Designing a minibinder against a bacterial acetyltransferase-like enzyme

The binder covered a patch of short strands and connecting loops on a bacterial acetyltransferase-like enzyme of the isoleucine patch superfamily. This surface offered small hydrophobic side chains, prolines and glycines, along with backbone available for hydrogen bonding. None of the binders was made or assayed, so all structures and outcomes are computed predictions.

Target sequence, possibly a single domain: MSYFFDQTIFVLRFRYLKKVSSWLKRKFWMVMGMKIGKGTFIPKLHVTWPHQVAIGHNCKIEQDVYFKFDGIWKAGPAIVIGNNVFIGANCEFNISESISIGNDCLIASGSRFIDHDHGTKLNKLMRQQPAKHGPIVIGNDVWIGCNTTVLKGVGIGDGAIIAAGAVVTKSVLPNEIWAGVPAKKIGERK

Starting binder, 64 residues: EKLVEVKDPKDAKGLKGVAAFALKLKKQSNKDYSGSIRAVDEDGNLVRVKYVVKDGKAYIKKLD

A model of the two together, with the target as the first chain:
Amino acid sequence: MSYFFDQTIFVLRFRYLKKVSSWLKRKFWMVMGMKIGKGTFIPKLHVTWPHQVAIGHNCKIEQDVYFKFDGIWKAGPAIVIGNNVFIGANCEFNISESISIGNDCLIASGSRFIDHDHGTKLNKLMRQQPAKHGPIVIGNDVWIGCNTTVLKGVGIGDGAIIAAGAVVTKSVLPNEIWAGVPAKKIGERK
Amino acid sequence: EKLVEVKDPKDAKGLKGVAAFALKLKKQSNKDYSGSIRAVDEDGNLVRVKYVVKDGKAYIKKLD
């Protein structure tokens, strides 16, 4: 068997198996209540409440992304992702109220979005204090670097860039570039 | 066509996240901004929402 035939057969088999696997996973999650647009690739995912998740068209989602709606059953969706979005491996959406992500975003691997925290008053154990929420809104054409954390109530304007490793505690204006822990503005797109 | 001024996110009912975002853009800058984003309305429907910050005021409009 020539090397050319071996390479061709391997590539066709690998592509075919990945497409069939994504098609099966799409069907499974859609039956469970998840909304998934045409052309969106679905790998192995972790999902607590499938009906809480709506993903648009032509997205690429890498393995082990966790759509974690935190709480009991509620009407959904609370995790809303637009069209043409890339979500890197191991990203986690830890959501109790809501997150909206626009179109054409690049969300690099290992990033985390958390829209709640516990109260910190001294007169109660923190685990016994009610969660405080704030919706997260991420616009269109946003680039979030790997291993970024976005906290409750943060809005990230269209075209903004968040450098890898940042912790975003305040809202980011359109086309701004932010970095660091806590993240601060370091520039603007031209 | 008709933009509704937002002074409190609660006034936007199910569009509270987008309203809060527009209000933060207003509060954090003296510049004008506009854009649109997907959100979920009070009935659970996916909609596009236009947000505008102009002359120190924030507005939103559901597009469909």

The binder faced the target with its first helix, a loop and two strands. Every swap was in the binder, and each trial was built on and compared with the current lead, the best design up to that point.

Trial 1. The swaps were p.Gln28Lys in the helix, where glutamine grazed target Ser171 and Leu173, and p.Leu46Val in the second strand, where leucine lay against target Ala54 and Val80. The pair was predicted to improve binding and was kept. Lys28 hydrogen-bonded to the backbone of target Ser171 and rested on Leu173, while Val46 met target Pro77. Either lysine's longer reach or valine's compact, strand-favoring shape could have been responsible.

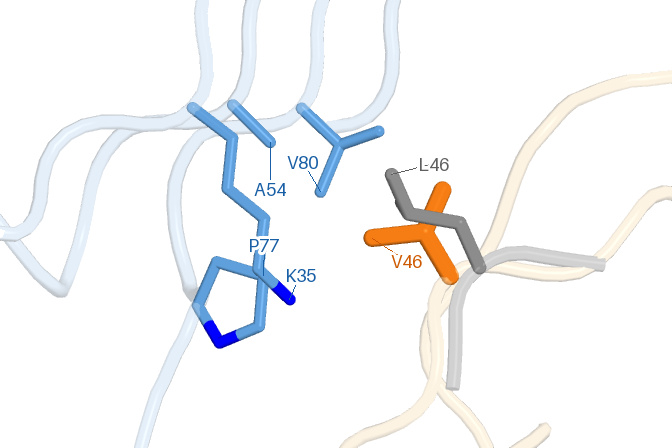
The p.Leu46Val swap near target Ala54, Pro77 and Val80, with the old side chain gray, the new one orange and target residues blue. Throughout, dashed lines are the polar contacts of just the one model drawn; some don't hold up in repeat predictions, and the text doesn't count them.

Trial 2. This combined p.Lys24His, p.Tyr33Ile, p.Gly44Ser and p.Tyr51Asn. On the target, Lys24 had hydrogen-bonded to the Gly153 backbone, Tyr33 had covered Pro174, Gly44 had skirted Lys35, Gly76 and Pro77, and Tyr51 had hydrogen-bonded to Asp158. The set was expected to reduce affinity and was dropped. The binder could not be placed reliably, perhaps because several contacts were disturbed together.

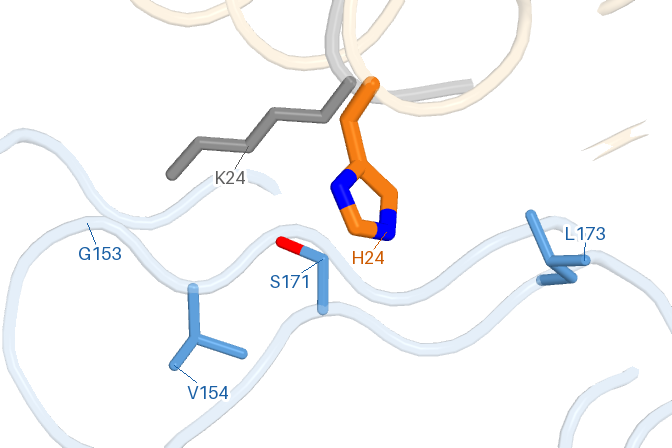
The p.Lys24His swap near target Gly153, Ser171 and Leu173.

Trial 3. Next came p.Lys24Arg and, in the first strand, p.Ser36Glu and p.Ile37Leu. Lys24 had bonded to target Gly153, the Ser36 backbone to target Asn140, and Ile37 had leaned on target Ser100. Binding was predicted to be weaker, so the current lead stood. Leu37 reached target Val137, but Arg24 and Glu36 only brushed target Ser171 and Asn140, and binder Ser29 left target Leu173. The lost hydrogen bonds probably outweighed the new packing.

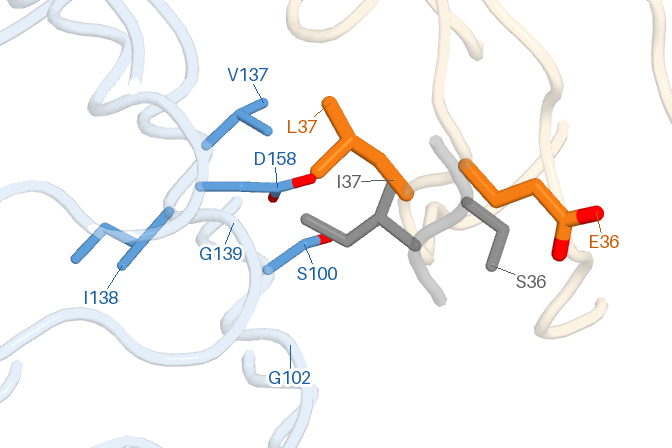
The p.Ile37Leu and p.Ser36Glu swaps near target Ser100, Val137 and Gly139.

Trial 4. The swaps were p.Lys16Met, p.Tyr33Leu, p.Ile37Leu and p.Arg38Gln. Lys16 had formed a salt bridge with target Glu97, Tyr33 and Ile37 had met target Pro174 and Ser100, and Arg38 had lain on target Val80 and Gly82 while hydrogen-bonding to Asn83 and, through its backbone, Ser100. The combination was predicted to be damaging and was discarded. No dependable pose emerged. Methionine could not keep the salt bridge, though that was only one possible cause.

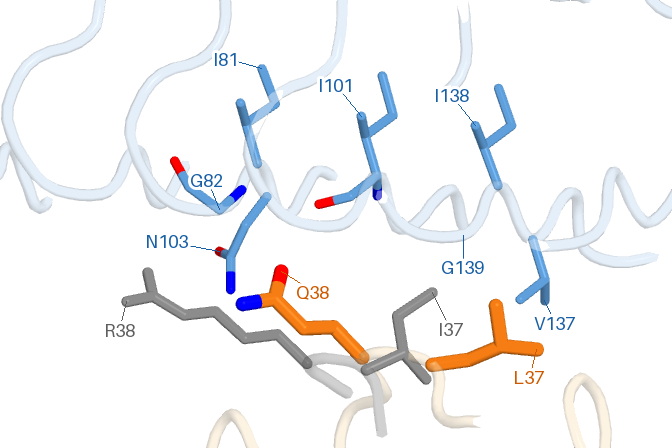
The p.Arg38Gln and p.Ile37Leu swaps near target Gly82, Asn103 and Val137.

Trial 5. A lone swap, p.Gly44Asn, replaced the second-strand glycine that skirted target Lys35, Gly76 and Pro77. It was predicted to boost binding and joined the current lead. Asn44 settled against target Gly76, suggesting that a modest side chain filled space that glycine had left empty.

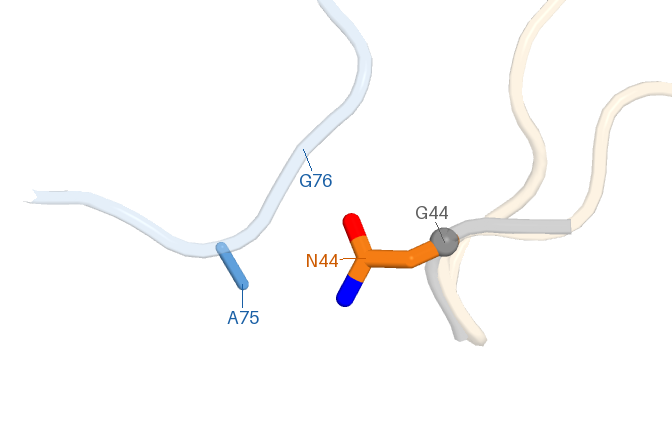
The p.Gly44Asn swap beside target Ala75 and Gly76.

Trial 6. Here p.Pro9Ser altered a loop residue with no lasting target contact, and p.Leu25Phe a helix residue resting on target Leu173 and Pro174. The design was predicted to bind much more weakly and was set aside. Phe25 kept both partners and added target Gly157, while Ser9 stayed clear, so the contacts did not explain the decline. The ring may have crowded the site, or losing proline may have loosened the binder.

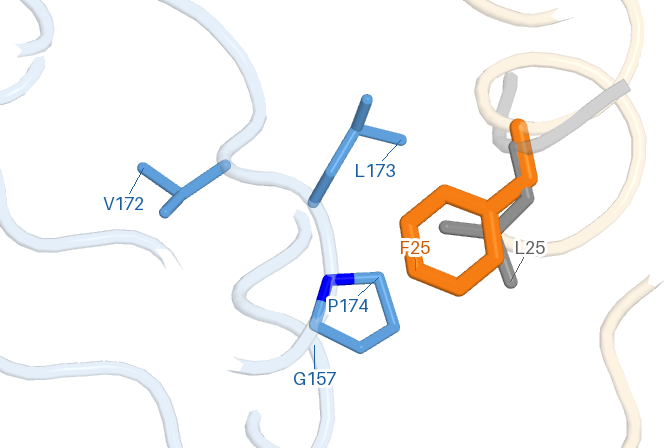
The p.Leu25Phe swap near target Gly157, Leu173 and Pro174.

Trial 7. This paired p.Gly17Ala, at a helix position just reaching target Pro135 and Val137, with p.Ile37Leu, where isoleucine now rested on target Val137. Both were adopted, as the pair was expected to enhance affinity. Ala17 packed against target Pro135, and Leu37 spanned target Val137 and Gly139. Alanine plausibly filled a small gap and steadied the helix. Leu37 had also appeared in two weaker designs, so its own contribution remained unclear.

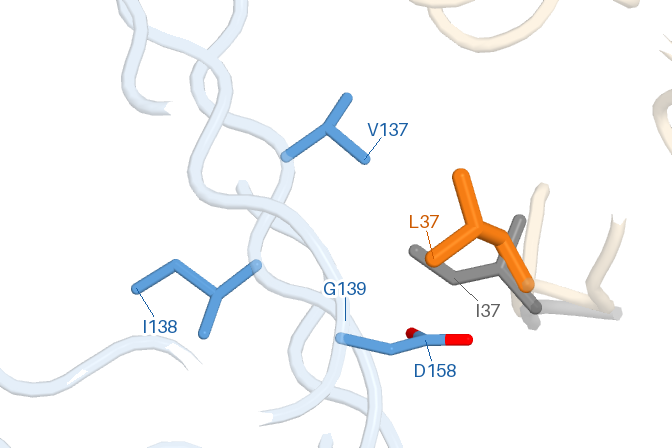
The p.Ile37Leu swap near target Val137, Ile138 and Gly139.

Trial 8. The strands received p.Leu37Gly, p.Arg38Ile and p.Val46Leu. Leu37 had covered target Val137 and Gly139, Arg38 had touched target Val80 and Gly82 and bonded to Ser100 and Asn103, and Val46 had met target Pro77 and Val80. These swaps were predicted to impair binding severely and were abandoned. The pose became uncertain, possibly because glycine removed hydrophobic packing and isoleucine offered no side-chain hydrogen bonds.

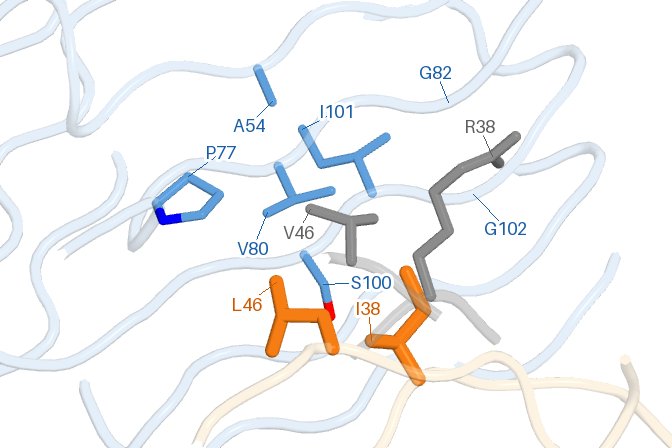
The p.Arg38Ile and p.Val46Leu swaps near target Pro77, Val80 and Ser100.

Trial 9. The swaps were p.Ala20Glu, p.Lys24Glu, p.Ser36Asp and p.Arg38Asn. Ala20 had no regular partner, Lys24 and Ser36 had bonded to target Gly153 and Asn140, and Arg38 had the contacts just described. Predicted to bind more tightly, this design became the current lead. Glu20 lay on target Pro135 and Glu24 on target Ser171, while Asp36 preserved the backbone bond to target Asn140. Asn38 retained target Val80 and Ser100 and gained a hydrogen bond to the Ile101 backbone, although binder Leu25 slipped off target Leu173. The short amide may have suited that strand edge, but no swap was isolated.

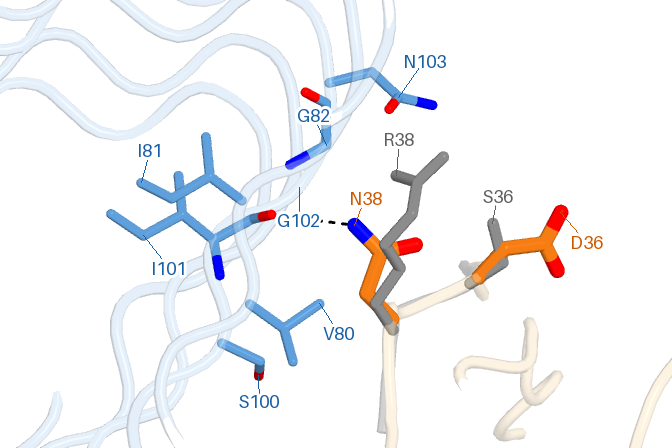
The p.Arg38Asn and p.Ser36Asp swaps near target Val80, Ser100 and Ile101.

Trial 10. The helix took p.Phe21Ala and p.Ser29Val. Phe21 had spread across target Val137, Gly155, Ile156 and Gly157, and Ser29 had touched target Leu173. The pair was predicted to diminish binding sharply and was rejected. No trustworthy placement remained. Loss of the ring seemed the likelier cause, since glycines leave a flat surface that an aromatic group can cover and alanine cannot.

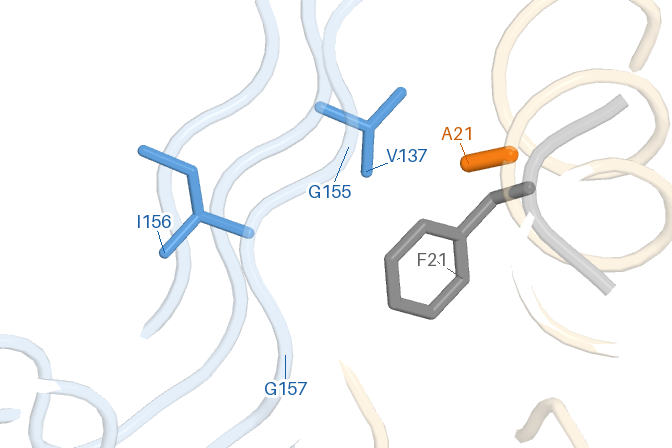
The p.Phe21Ala swap over target Val137, Gly155, Ile156 and Gly157.

Trial 11. This joined p.Glu20Tyr, p.Phe21Ile, p.Val46Leu and p.Arg48Met. Glu20 had met target Pro135, Phe21 the patch around target Ile156, and Val46 target Pro77 and Val80, while second-strand Arg48 had grazed target Asn103 and Asn140. Affinity was expected to fall steeply, and nothing was kept. The binder had no well-defined pose. Branched isoleucine may have been a poor substitute for a flat ring, though the other swaps clouded that reading.

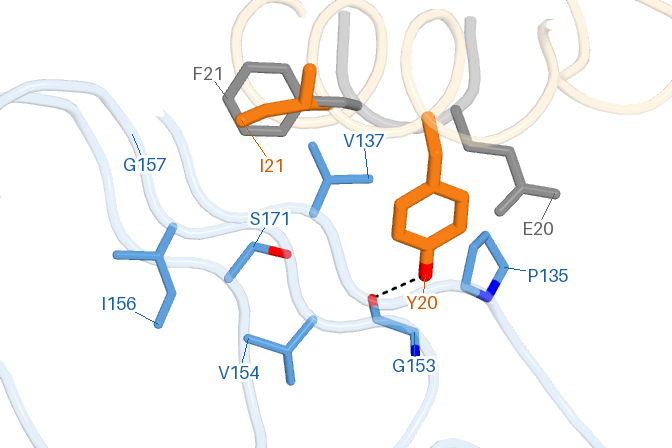
The p.Phe21Ile and p.Glu20Tyr swaps near target Pro135, Val137 and Ile156.

Trial 12. Here p.Lys16Val replaced the salt-bridge partner of target Glu97, and p.Ala17Gly removed the methyl group resting on target Pro135. The result was predicted to impair binding, leaving the current lead unchanged. Val16 found no stable partner, Gly17 only skimmed target Pro135 and Val137, and binder Lys28 stopped packing against target Ser171. Lost charge pairing, lost packing and a less stable helix could all have contributed.

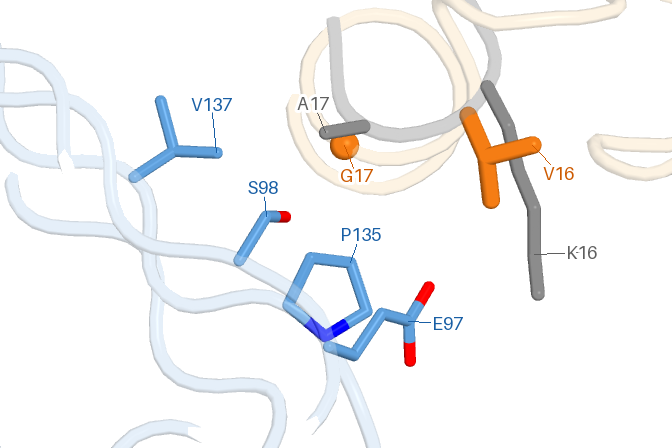
The p.Ala17Gly and p.Lys16Val swaps near target Glu97, Pro135 and Val137.

Trial 13. The swaps were p.Ala17Ile, p.Tyr33Trp and p.Arg48Trp, at residues that had respectively met target Pro135, covered Pro174, and brushed Asn103 and Asn140. They were predicted to be highly damaging and went no further. The complex could not be modelled with confidence. Every replacement was bulkier, so crowding was a reasonable suspicion.

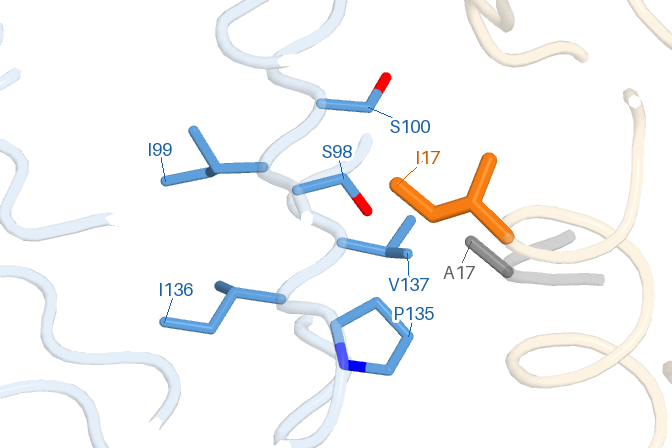
The p.Ala17Ile swap near target Ser100, Pro135 and Val137.

Trial 14. Starting residues returned through p.Glu24Lys, p.Asn38Arg and p.Val46Leu. Glu24 had touched target Ser171, Asn38 target Val80, Ser100 and Ile101, and Val46 target Pro77 and Val80. The reversion was expected to reduce affinity and was not retained. Lys24 regained target Gly153, Arg38 reached target Gly82 and Asn83 but lost the Ile101 bond, and Leu46 added target Ala54. Wider contact did not help, hinting that at least one of the shorter residues fitted better.

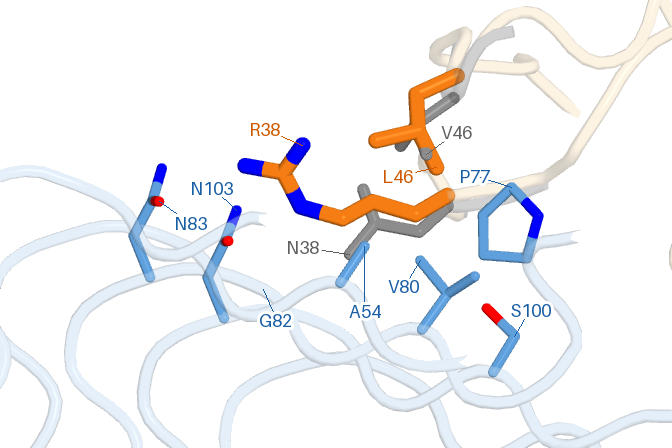
The p.Asn38Arg and p.Val46Leu swaps near target Ala54, Val80 and Asn83.

Trial 15. This combined p.Tyr33Leu, p.Arg48Asn and p.Tyr51Gln. Tyr33 had covered target Pro174, while Arg48 only grazed target Asn103 and Asn140, and Tyr51 target Asp158. Far weaker binding was predicted, and the swaps were dropped. No reliable pose was found. Aromatic rings stack well on proline, so losing Tyr33 may have mattered, though it was never replaced alone.

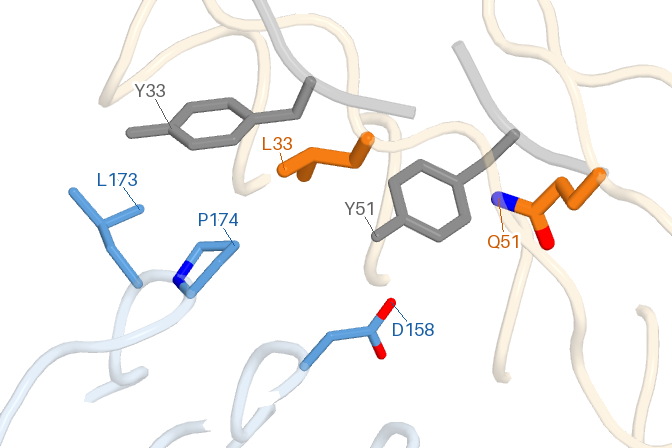
The p.Tyr33Leu and p.Tyr51Gln swaps near target Asp158, Leu173 and Pro174.

Trial 16. The swaps were p.Glu20Lys, where glutamate lay on target Pro135, and p.Val46Ala, where valine met target Pro77 and Val80. They were predicted to diminish binding and were left out. Lys20 bonded to the target Gly153 backbone, and binder Glu24 gained a hydrogen bond to target Ser171 as Lys28 lost its packing there. Ala46 scarcely reached valine's partners, so the new bonds may not have repaid the lost hydrophobic contact.

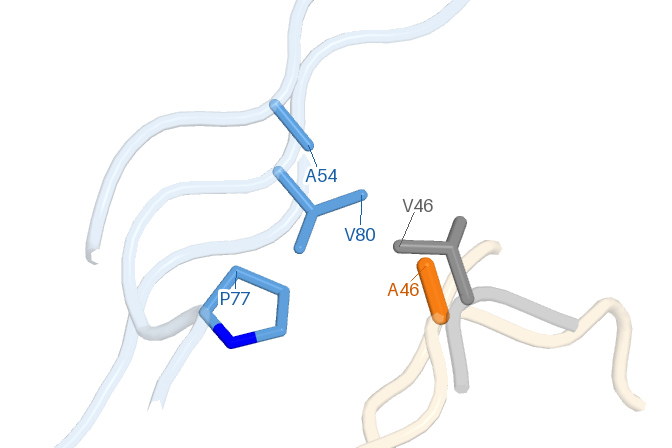
The p.Val46Ala swap near target Ala54, Pro77 and Val80.

Trial 17. This introduced p.Leu3Glu and p.Asn30Gly in loops and p.Leu15Phe in the helix, all at positions without lasting target contact. The set was predicted to be advantageous and was carried forward. The new residues also stayed off the target. Elsewhere, binder Leu25 regained target Leu173 and Arg48 bonded to target Asn140, while Glu20 left target Pro135 and Asn38 lost its backbone bond to target Ser100. The benefit was presumably indirect, through the binder's fold or seating.

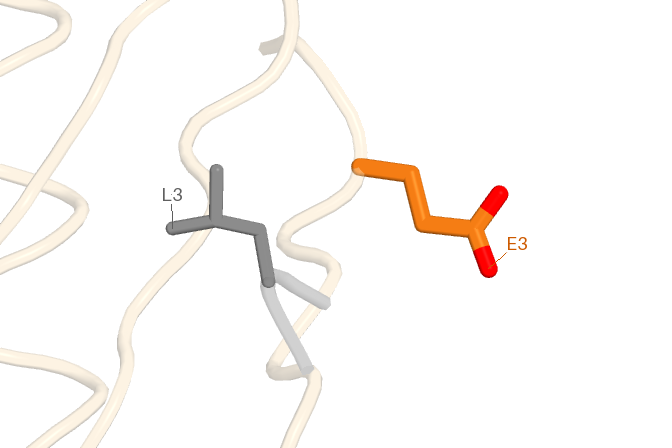
The p.Leu3Glu swap, with the old binder laid onto the new pose and no target residue close enough to draw.

The design from trial 17 was the best overall. It held the swaps from trials 1, 5, 7, 9 and 17, had a confidently modelled interface, and was predicted to bind far more tightly than the starting binder.

Final binder: EKEVEVKDPKDAKGFKAVAEFALELKKKSGKDYSGDLNAVDEDNNVVRVKYVVKDGKAYIKKLD

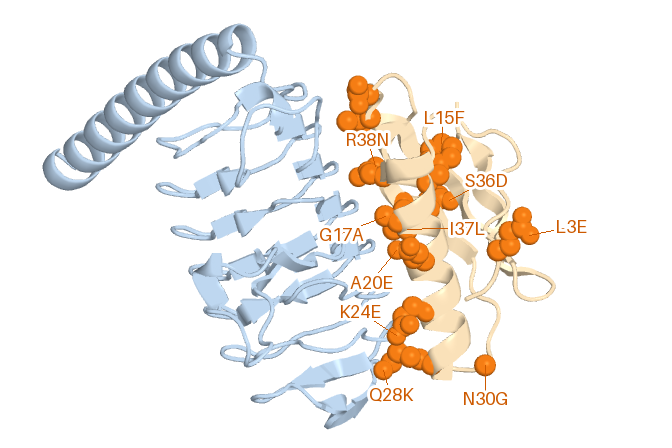
The whole final complex, with the target pale blue, the binder pale orange and side chains that differ from the start as orange spheres.

On the helix side, the predictions favored an aromatic ring at binder position 21 over target Val137 and Gly155 to Gly157, alanine at 17 against target Pro135, and Leu25, Ser29 and Tyr33 around target Leu173 and Pro174. Binder Glu24 and Lys28 met target Ser171, with lysine supplying a hydrogen bond to its backbone.

Along the strands, they favored binder Asp36 and Arg48 bonding to target Asn140, a hydrophobic residue at 37 on target Val137, and a short polar one at 38 facing the target Ile101 backbone. Binder Val40 and Val46 covered target Pro77, with Val46 also on Val80, and Asn44 rested on target Gly76.

The predictions argued against replacing binder Phe21, Tyr33 or Lys16, adding bulk at 17 or 25, using glycine at 17 or 37, and making 46 larger or smaller than valine. Only Asn44 was tried in isolation, so the other preferences remained inferences from grouped swaps.